# Editing a Minibinder Against a DNA Alkylation Repair Enzyme

The target is a DNA alkylation repair enzyme, possibly a single domain of it. Its site is mostly helical, with exposed aromatic and small nonpolar side chains among charged ones.

Target sequence: MALLPAIRQEADDDRNYVKKAVNWALRNIGKRNVNLNKKAIETAREVQKMDPRSAKWIAFDAIRELTSEAVQERLQKKR

Starting 85-residue minibinder: EKLSSEELIELVLDPFFEEMEKLIKKYRKNKGISKKELFKEMKNIVVNFLKDIKKLPPDKDEIKAVKKVIAIIATAAYIVFDDSQ

The two are predicted to dock like this:
Amino acid sequence: MALLPAIRQEADDDRNYVKKAVNWALRNIGKRNVNLNKKAIETAREVQKMDPRSAKWIAFDAIRELTSEAVQERLQKKR
Amino acid sequence: EKLSSEELIELVLDPFFEEMEKLIKKYRKNKGISKKELFKEMKNIVVNFLKDIKKLPPDKDEIKAVKKVIAIIATAAYIVFDDSQ
């Protein structure tokens, strides 16, 4: 199953628990390695453009964590 | 007091998210943990969640959405646990 395309497809669901799952998945796969961090951030930015506003906050939260100095430093050390 | 169907599902889903987060943190602290044990523990978390959902009278659309949530969470965990690059 291609997870990132599935996340994009499901991210417009207006149910809060679906949005929570999208946020959770992006945060966790985006901490796996540099390549997945890049793809997860890209996916989160696509989600951020979606309506409603609660989806925008969930995407913002994922981007904030995945671009943080702590996460980026940890991913570079894995190299 | 009068919780919507969505809010009731959220209450049941919150423990599921917490257990999955604990499992991910456990793996990150000790990457030597057996993959067999990690997936077994994940299966148990999903089974327990499904027992809780069975207590609710969800309609077809809610069941489909819950299944989507499980698929997303389990697939993400699988990717996190997979050390093959």
């Amino acid at each position: 199953m291609a997870l990132l395309p599935a996340i994009r497809q499901e991210a417009d669901d207006d149910r809060n628990y679906v949005k929570k799952a999208v946020n959770w998945a992006l945060r966790n796969i985006g901490k796996r390695n540099v390549n997945l961090n890049k793809k997860a951030i890209e996916t989160a930015r696509e989600v951020q453009k979606m309506d409603p506003r609660s989806a925008k906050w969930i995407a913002f939260d994922a981007i904030r964590e995945l671009t943080s100095e702590a996460v980026q430093e940890r991913l570079q050390k894995k190299r | 007091e009068k919780l919507s169907s969505e809010e009731l599902i959220e209450l049941v889903l919150d423990p599921f998210f917490e257990e999955m987060e604990k499992l991910i943190k456990k793996y990150r602290k000790n990457k030597g943990i057996s993959k067999k044990e990690l997936f077994k523990e994940m299966k148990n978390i999903v089974v327990n969640f499904l027992k809780d959902i069975k207590k609710l009278p969800p309609d077809k659309d809610e069941i489909k959405a819950v299944k989507k949530v499980i698929a997303i969470i389990a697939t993400a965990a699988y990717i996190v646990f997979d050390d093959s690059q």

The binder initially used helices 1 and 3 to cover target Y17, A21 and W24. Each round edited the template, meaning the best design so far, and was compared with it. All structures and binding effects described here were predicted by computation, and none was measured.

## Round 1: E62D, T75L and V80N

In binder helix 3, E62 grazed target R15 and Y17, T75 rested against target L3, and V80 met target N28 and R32. Together, E62D, T75L and V80N left predicted affinity about level, and the template was retained.

D62 formed a salt bridge with target R15 and hydrogen bonds with Y17, while N80 lost target N28. Gains and losses may have cancelled.

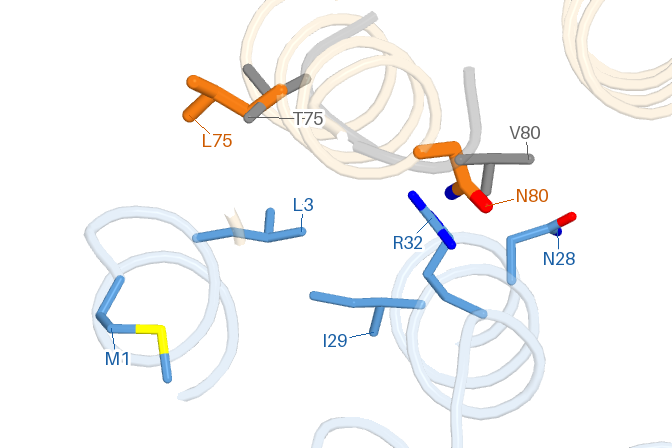
V80N and T75L near target L3, N28 and R32, with old side chains gray, new ones orange and target residues blue. Dashes in these pictures mark polar contacts in a single prediction; only those that persist from model to model count as bonds in the text.

## Round 2: I79L

I79L replaced a helix 3 residue lying against target L3 and I29. The modelled interaction was essentially unchanged, so I79 stayed.

Leucine kept those contacts and reached target M1, suggesting that either isomer suited this nonpolar patch.

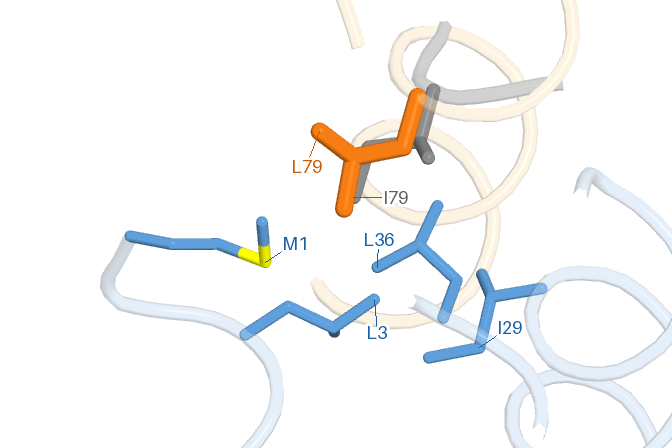
I79L beside target M1, L3 and I29.

## Round 3: V69Y

Binder V69, midway along helix 3, touched target Y17, V18 and A21. V69Y was expected to reduce affinity and was rejected.

The tyrosine lost target V18, and binder F17 lost target A21. The ring was probably too bulky for the space valine occupied.

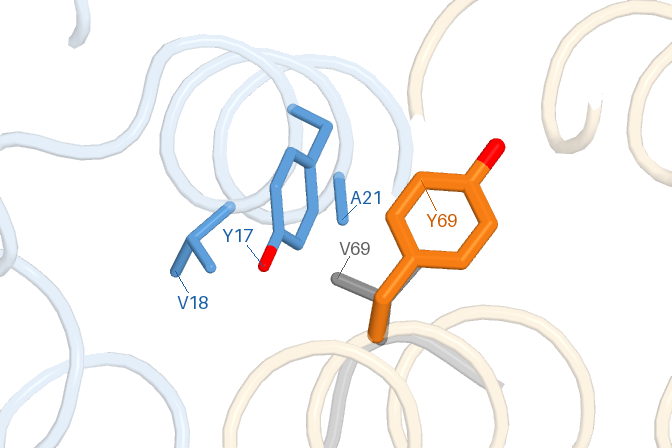
V69Y beside target Y17, V18 and A21.

## Round 4: D61S, T75G and D82S

Binder D61 lay at the fringe of target R15, T75 touched target L3, and the backbone of loop residue D82 hydrogen-bonded to target R32. D61S, T75G and D82S were predicted to be tolerated, without displacing the template.

S61 gained a hydrogen bond to target R15, perhaps offsetting the faded contacts at the other two positions.

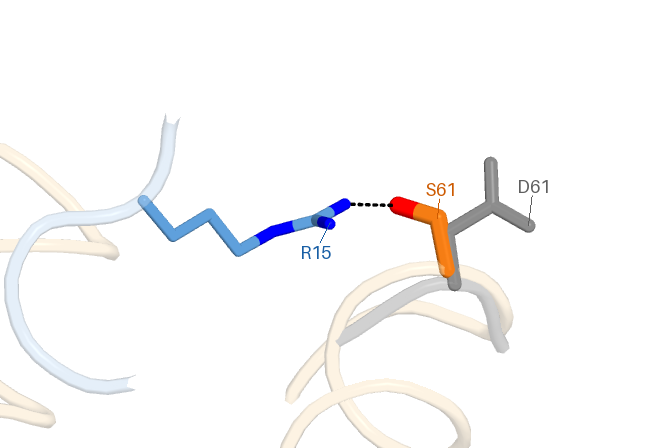
D61S beside target R15.

## Round 5: E6D, E21S and I72L

In binder helix 1, E6 contacted target R15, N16 and Y17, and E21 hydrogen-bonded to target W24. In helix 3, I72 touched target E10 and A21. With E6D, E21S and I72L, predicted affinity rose, and this design became the template.

D6 kept only target Y17, S21 preserved the bond to W24, and L72 additionally reached target A6 and I7. Broader nonpolar packing is a plausible cause, although no edit was tested alone.

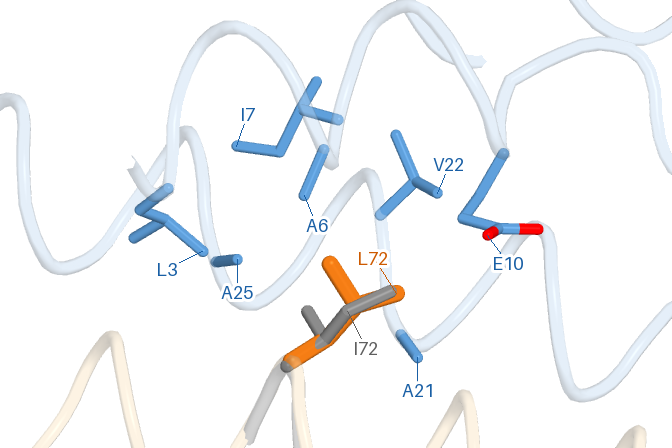
I72L among target A6, I7, E10 and A21.

## Round 6: E62L, I73L and Q85E

Binder I73 sat against target A21 and W24, whereas E62 only brushed target R15 and Y17, and terminal Q85 skimmed target R32, N33 and L36. Combining E62L, I73L and Q85E made the modelled interaction much weaker, and all were discarded.

L62 had no lasting contact, L73 kept its partners, and E85 remained marginal. Binder L72 slipped from target A6 and E10, hinting at shifted packing, but no single edit could be blamed.

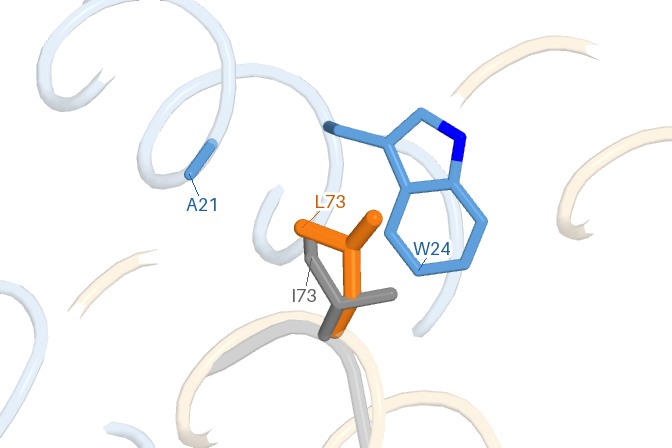
I73L beside target A21 and W24.

## Round 7: L13M, Y27F and A76V

In binder helix 1, L13 touched target Y17 and Y27 grazed target R32, while A76 in helix 3 faced target W24 and A25. Predicted affinity fell with L13M, Y27F and A76V, so the template stood.

M13 kept its partner and F27 made no stable contact. V76 added target L3 and I29, but binder L72 lost target A6, I7 and E10. The branched valine may have displaced the helix.

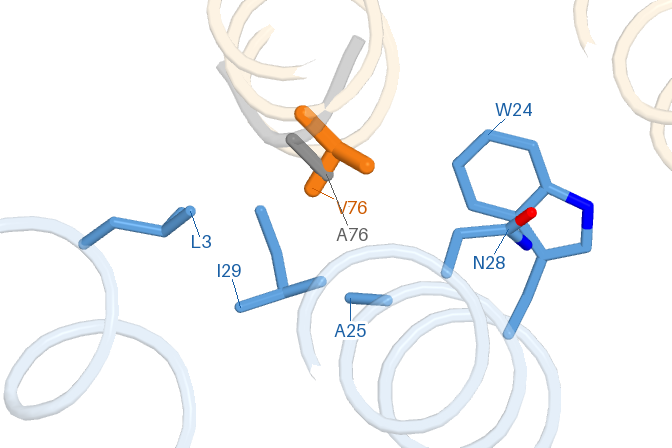
A76V among target L3, W24, A25 and I29.

## Round 8: K68G, A76I and I79V

Along binder helix 3, K68 formed salt bridges with target E10 and D13, A76 met target W24 and A25, and I79 met target L3 and I29. K68G, A76I and I79V were predicted to be severely damaging and were dropped.

The binder could not be placed reliably. Lost charge pairing, a helix loosened by glycine and crowding at position 76 were all possible causes.

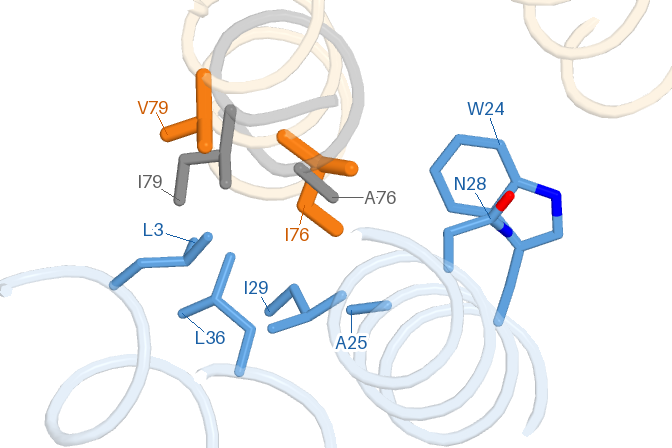
A76I and I79V near target L3, W24, A25 and I29.

## Round 9: I24H

I24H altered a binder helix 1 residue nestled against target W24 and N28. It was expected to reduce affinity sharply and was not kept.

No dependable binding geometry emerged. A flat, polar imidazole was probably a poor substitute for an aliphatic side chain against the tryptophan.

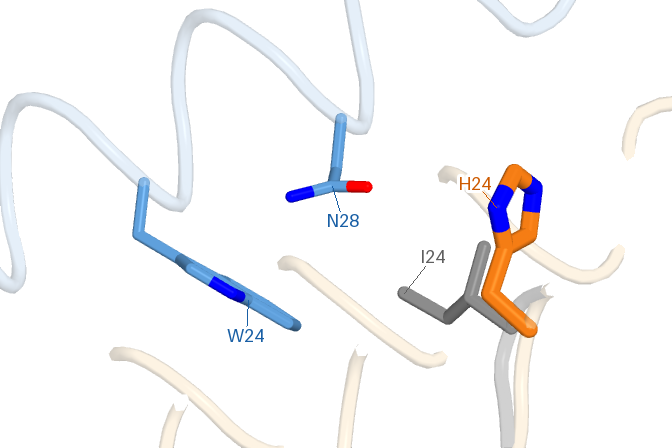
I24H, overlaid on the earlier design's pose, beside target W24 and N28.

## Round 10: A76Y

A76Y put an aromatic ring where the binder's methyl group met target W24 and A25. Predicted affinity dropped steeply, and alanine stayed.

The modelled complex had no trustworthy arrangement, plausibly because tyrosine could not fit between the closely apposed helices.

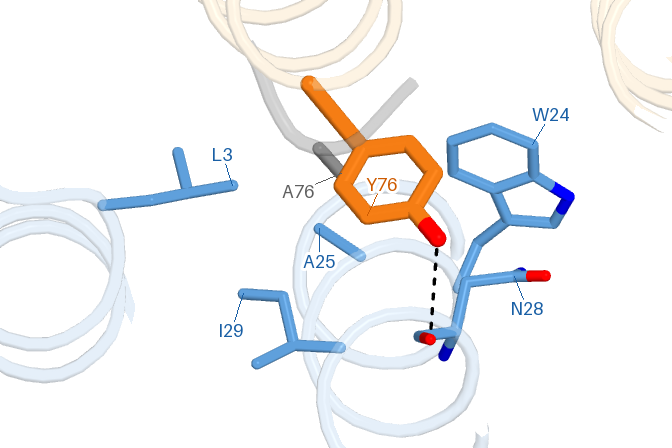
A76Y near target W24, A25 and N28.

## Round 11: A76Q

A76Q offered target W24 and A25 a flexible, polar side chain in place of the same alanine. The modelled interaction became far weaker, and the edit was rejected.

Placement was again uncertain. Every larger residue tried here, alone or in combination, had accompanied a predicted loss, which pointed to limited space.

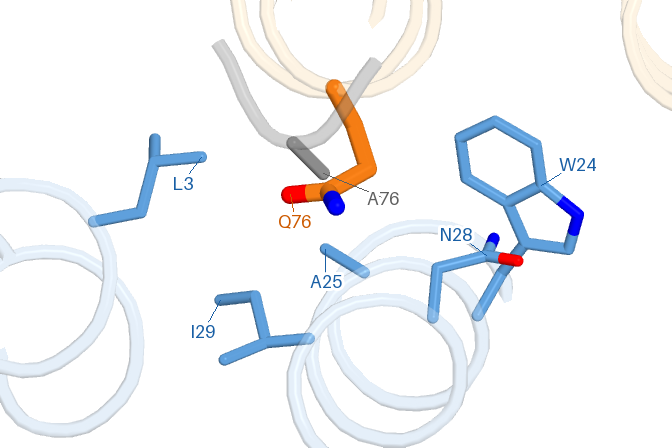
A76Q near target W24, A25 and N28.

## Round 12: I73W

Binder I73 covered target A21 and W24 at the center of the interface. I73W was predicted to be highly damaging and was set aside.

No convincing docking was found. The indole probably overfilled a space already bounded by the target's own tryptophan.

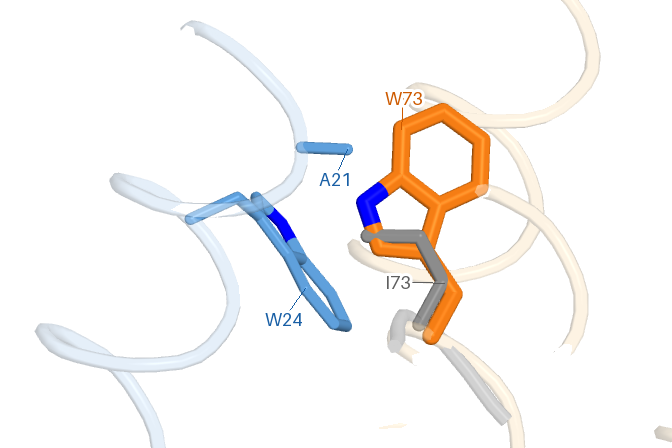
I73W beside target A21 and W24.

## Round 13: E62L

E62L was now made alone, replacing the binder glutamate at the margin of target R15 and Y17. Predicted affinity declined, and E62 was retained.

Leucine found no steady partner, and removing an acid near target R15 may have cost electrostatic attraction. The larger loss in round 6 suggested that I73L, Q85E or both had also contributed there.

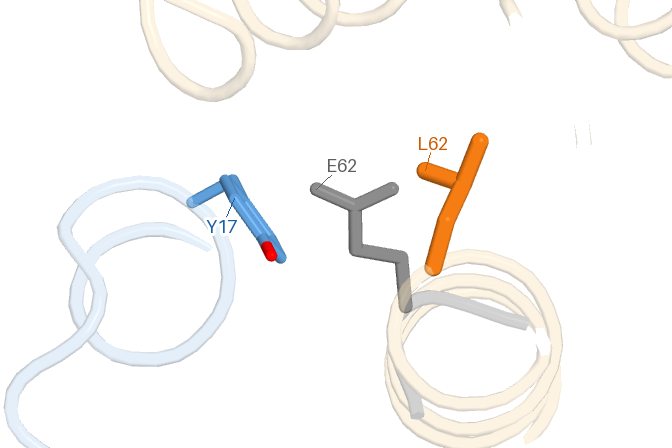
E62L near target Y17.

## Round 14: F17Y

F17Y added a hydroxyl to the binder helix 1 ring lying against target K20, A21 and W24. Little change in affinity was expected, and the template remained.

The tyrosine kept those contacts and hydrogen-bonded to the backbone of target Y17 and A21. Such bonds may merely have repaid the cost of taking the hydroxyl out of water.

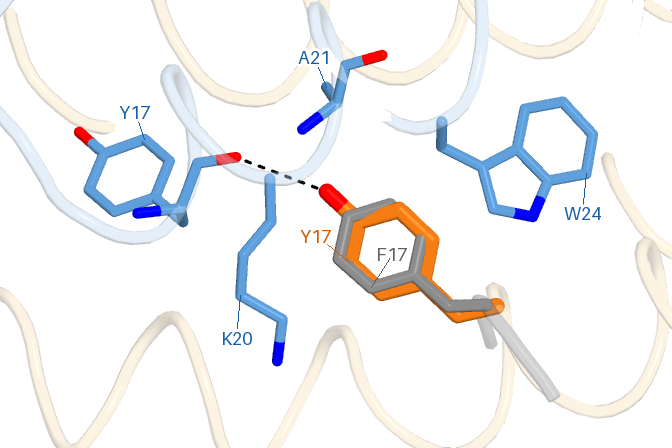
F17Y among target Y17, K20, A21 and W24.

## Round 15: E10D, I24K and V80L

Binder E10 hydrogen-bonded to target N16 and paired with K20, I24 touched target W24 and N28, and V80 met target N28 and R32. E10D, I24K and V80L together lowered predicted affinity greatly and were abandoned.

The binder's position was unresolved. Lysine at position 24 was a reasonable suspect given round 9, but the shorter acid or larger leucine could also have mattered.

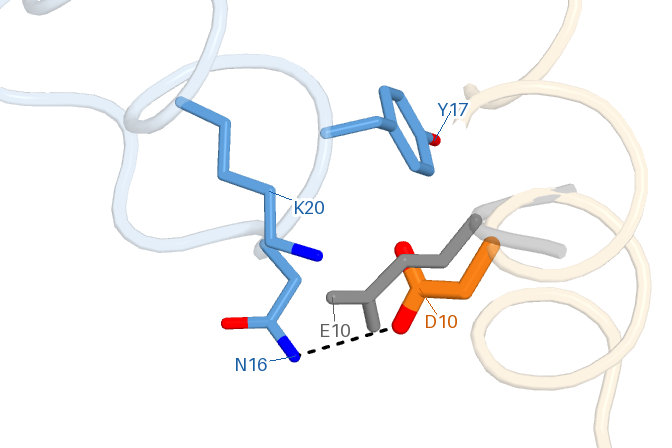
E10D near target N16, Y17 and K20.

## Round 16: L72N

L72N made a polar residue of the binder leucine spanning target A6, I7, E10 and A21. The modelled interaction weakened, so leucine was kept.

Asparagine lost target A6 and I7, and binder K68 lost its salt bridge to target E10. This supported a role for nonpolar packing at position 72.

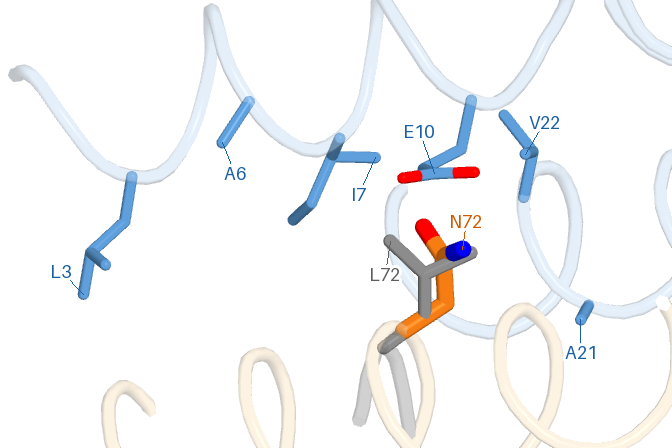
L72N among target A6, I7, E10 and A21.

## Round 17: Q85R

The binder's last residue, Q85, made only glancing contact with target R32, N33 and L36. Q85R was predicted to be neutral and was not adopted.

Arginine settled on no target residue, as might be expected of a mobile chain end.

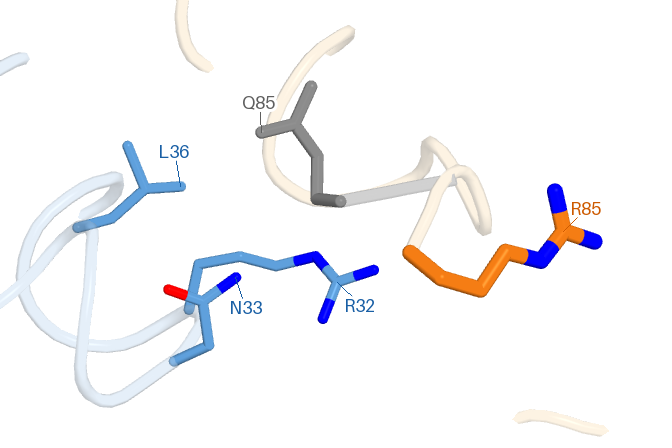
Q85R near target R32, N33 and L36.

## Round 18: A65K

Binder A65, early in helix 3, touched target R15 and Y17. A65K was expected to enhance affinity greatly and entered the template.

Lysine formed salt bridges with target E10 and D13 and lay along target R15, Y17 and V18. Binder E62 also engaged target R15 and Y17, although binder K68 lost target E10. The long side chain probably supplied both packing and charge complementarity, outweighing repulsion from target R15.

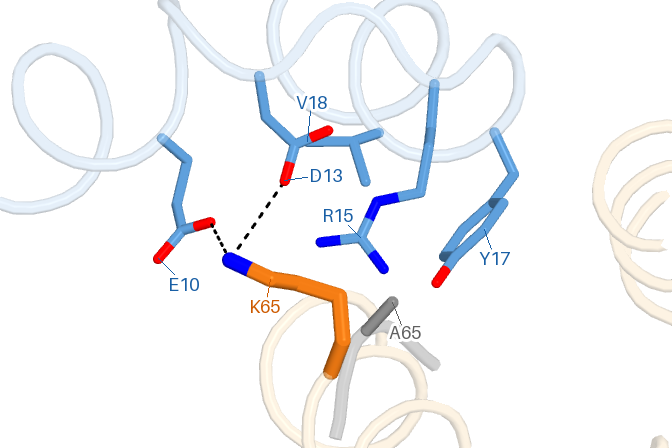
A65K among target E10, D13, R15, Y17 and V18.

## Round 19: F17R

In the new template, binder F17 rested against target K20 and A21. F17R was predicted to be advantageous and was carried forward.

Arginine lay against target K20 and W24, and may have benefited from a cation–aromatic interaction with the tryptophan. However, it also brought like charges together, and binder V69 and L72 lost target A21, so the contacts did not clearly explain the gain.

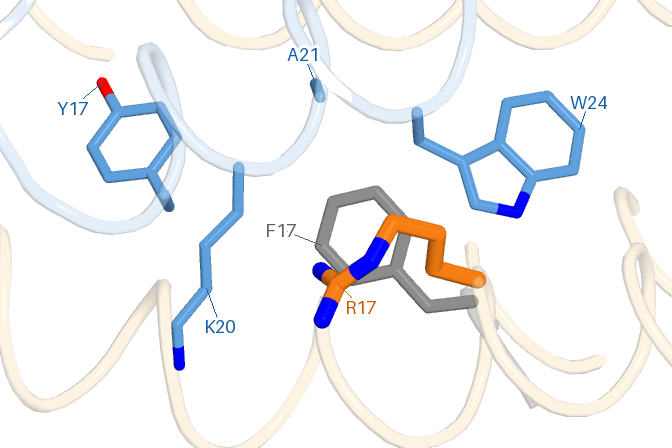
F17R among target Y17, K20, A21 and W24.

## The final design

The best design came from round 19 and carried E6D, F17R, E21S, A65K and I72L. Its interface was modelled with confidence, and its predicted affinity was far above that of the start.

Final sequence: EKLSSDELIELVLDPFREEMSKLIKKYRKNKGISKKELFKEMKNIVVNFLKDIKKLPPDKDEIKKVKKVIALIATAAYIVFDDSQ

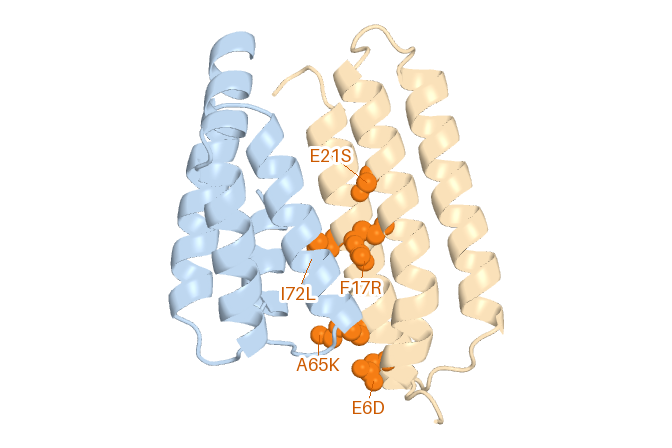
The final complex, with the target pale blue, the binder pale orange and side chains differing from the start as orange spheres.

## What the predictions favor

The predictions favored a close-fitting nonpolar core on the binder: valine at 69 against target Y17 and V18, isoleucines at 24 and 73 around target W24, leucine at 72, and alanine at 76 opposite target A25. Either isoleucine or leucine suited position 79.

Around this core, they favored lysine at binder position 65 for target E10 and D13, an acid at 62 near target R15, and arginine at 17 beside target W24. Binder E10 and D14 paired with target K20 in the final model, though neither was tested alone.

The edits to avoid were bulky rings at binder positions 69 and 73, enlargement at 76, polar replacements at 24 and 72, and leucine at 62. Extra contacts alone did not ensure higher predicted affinity.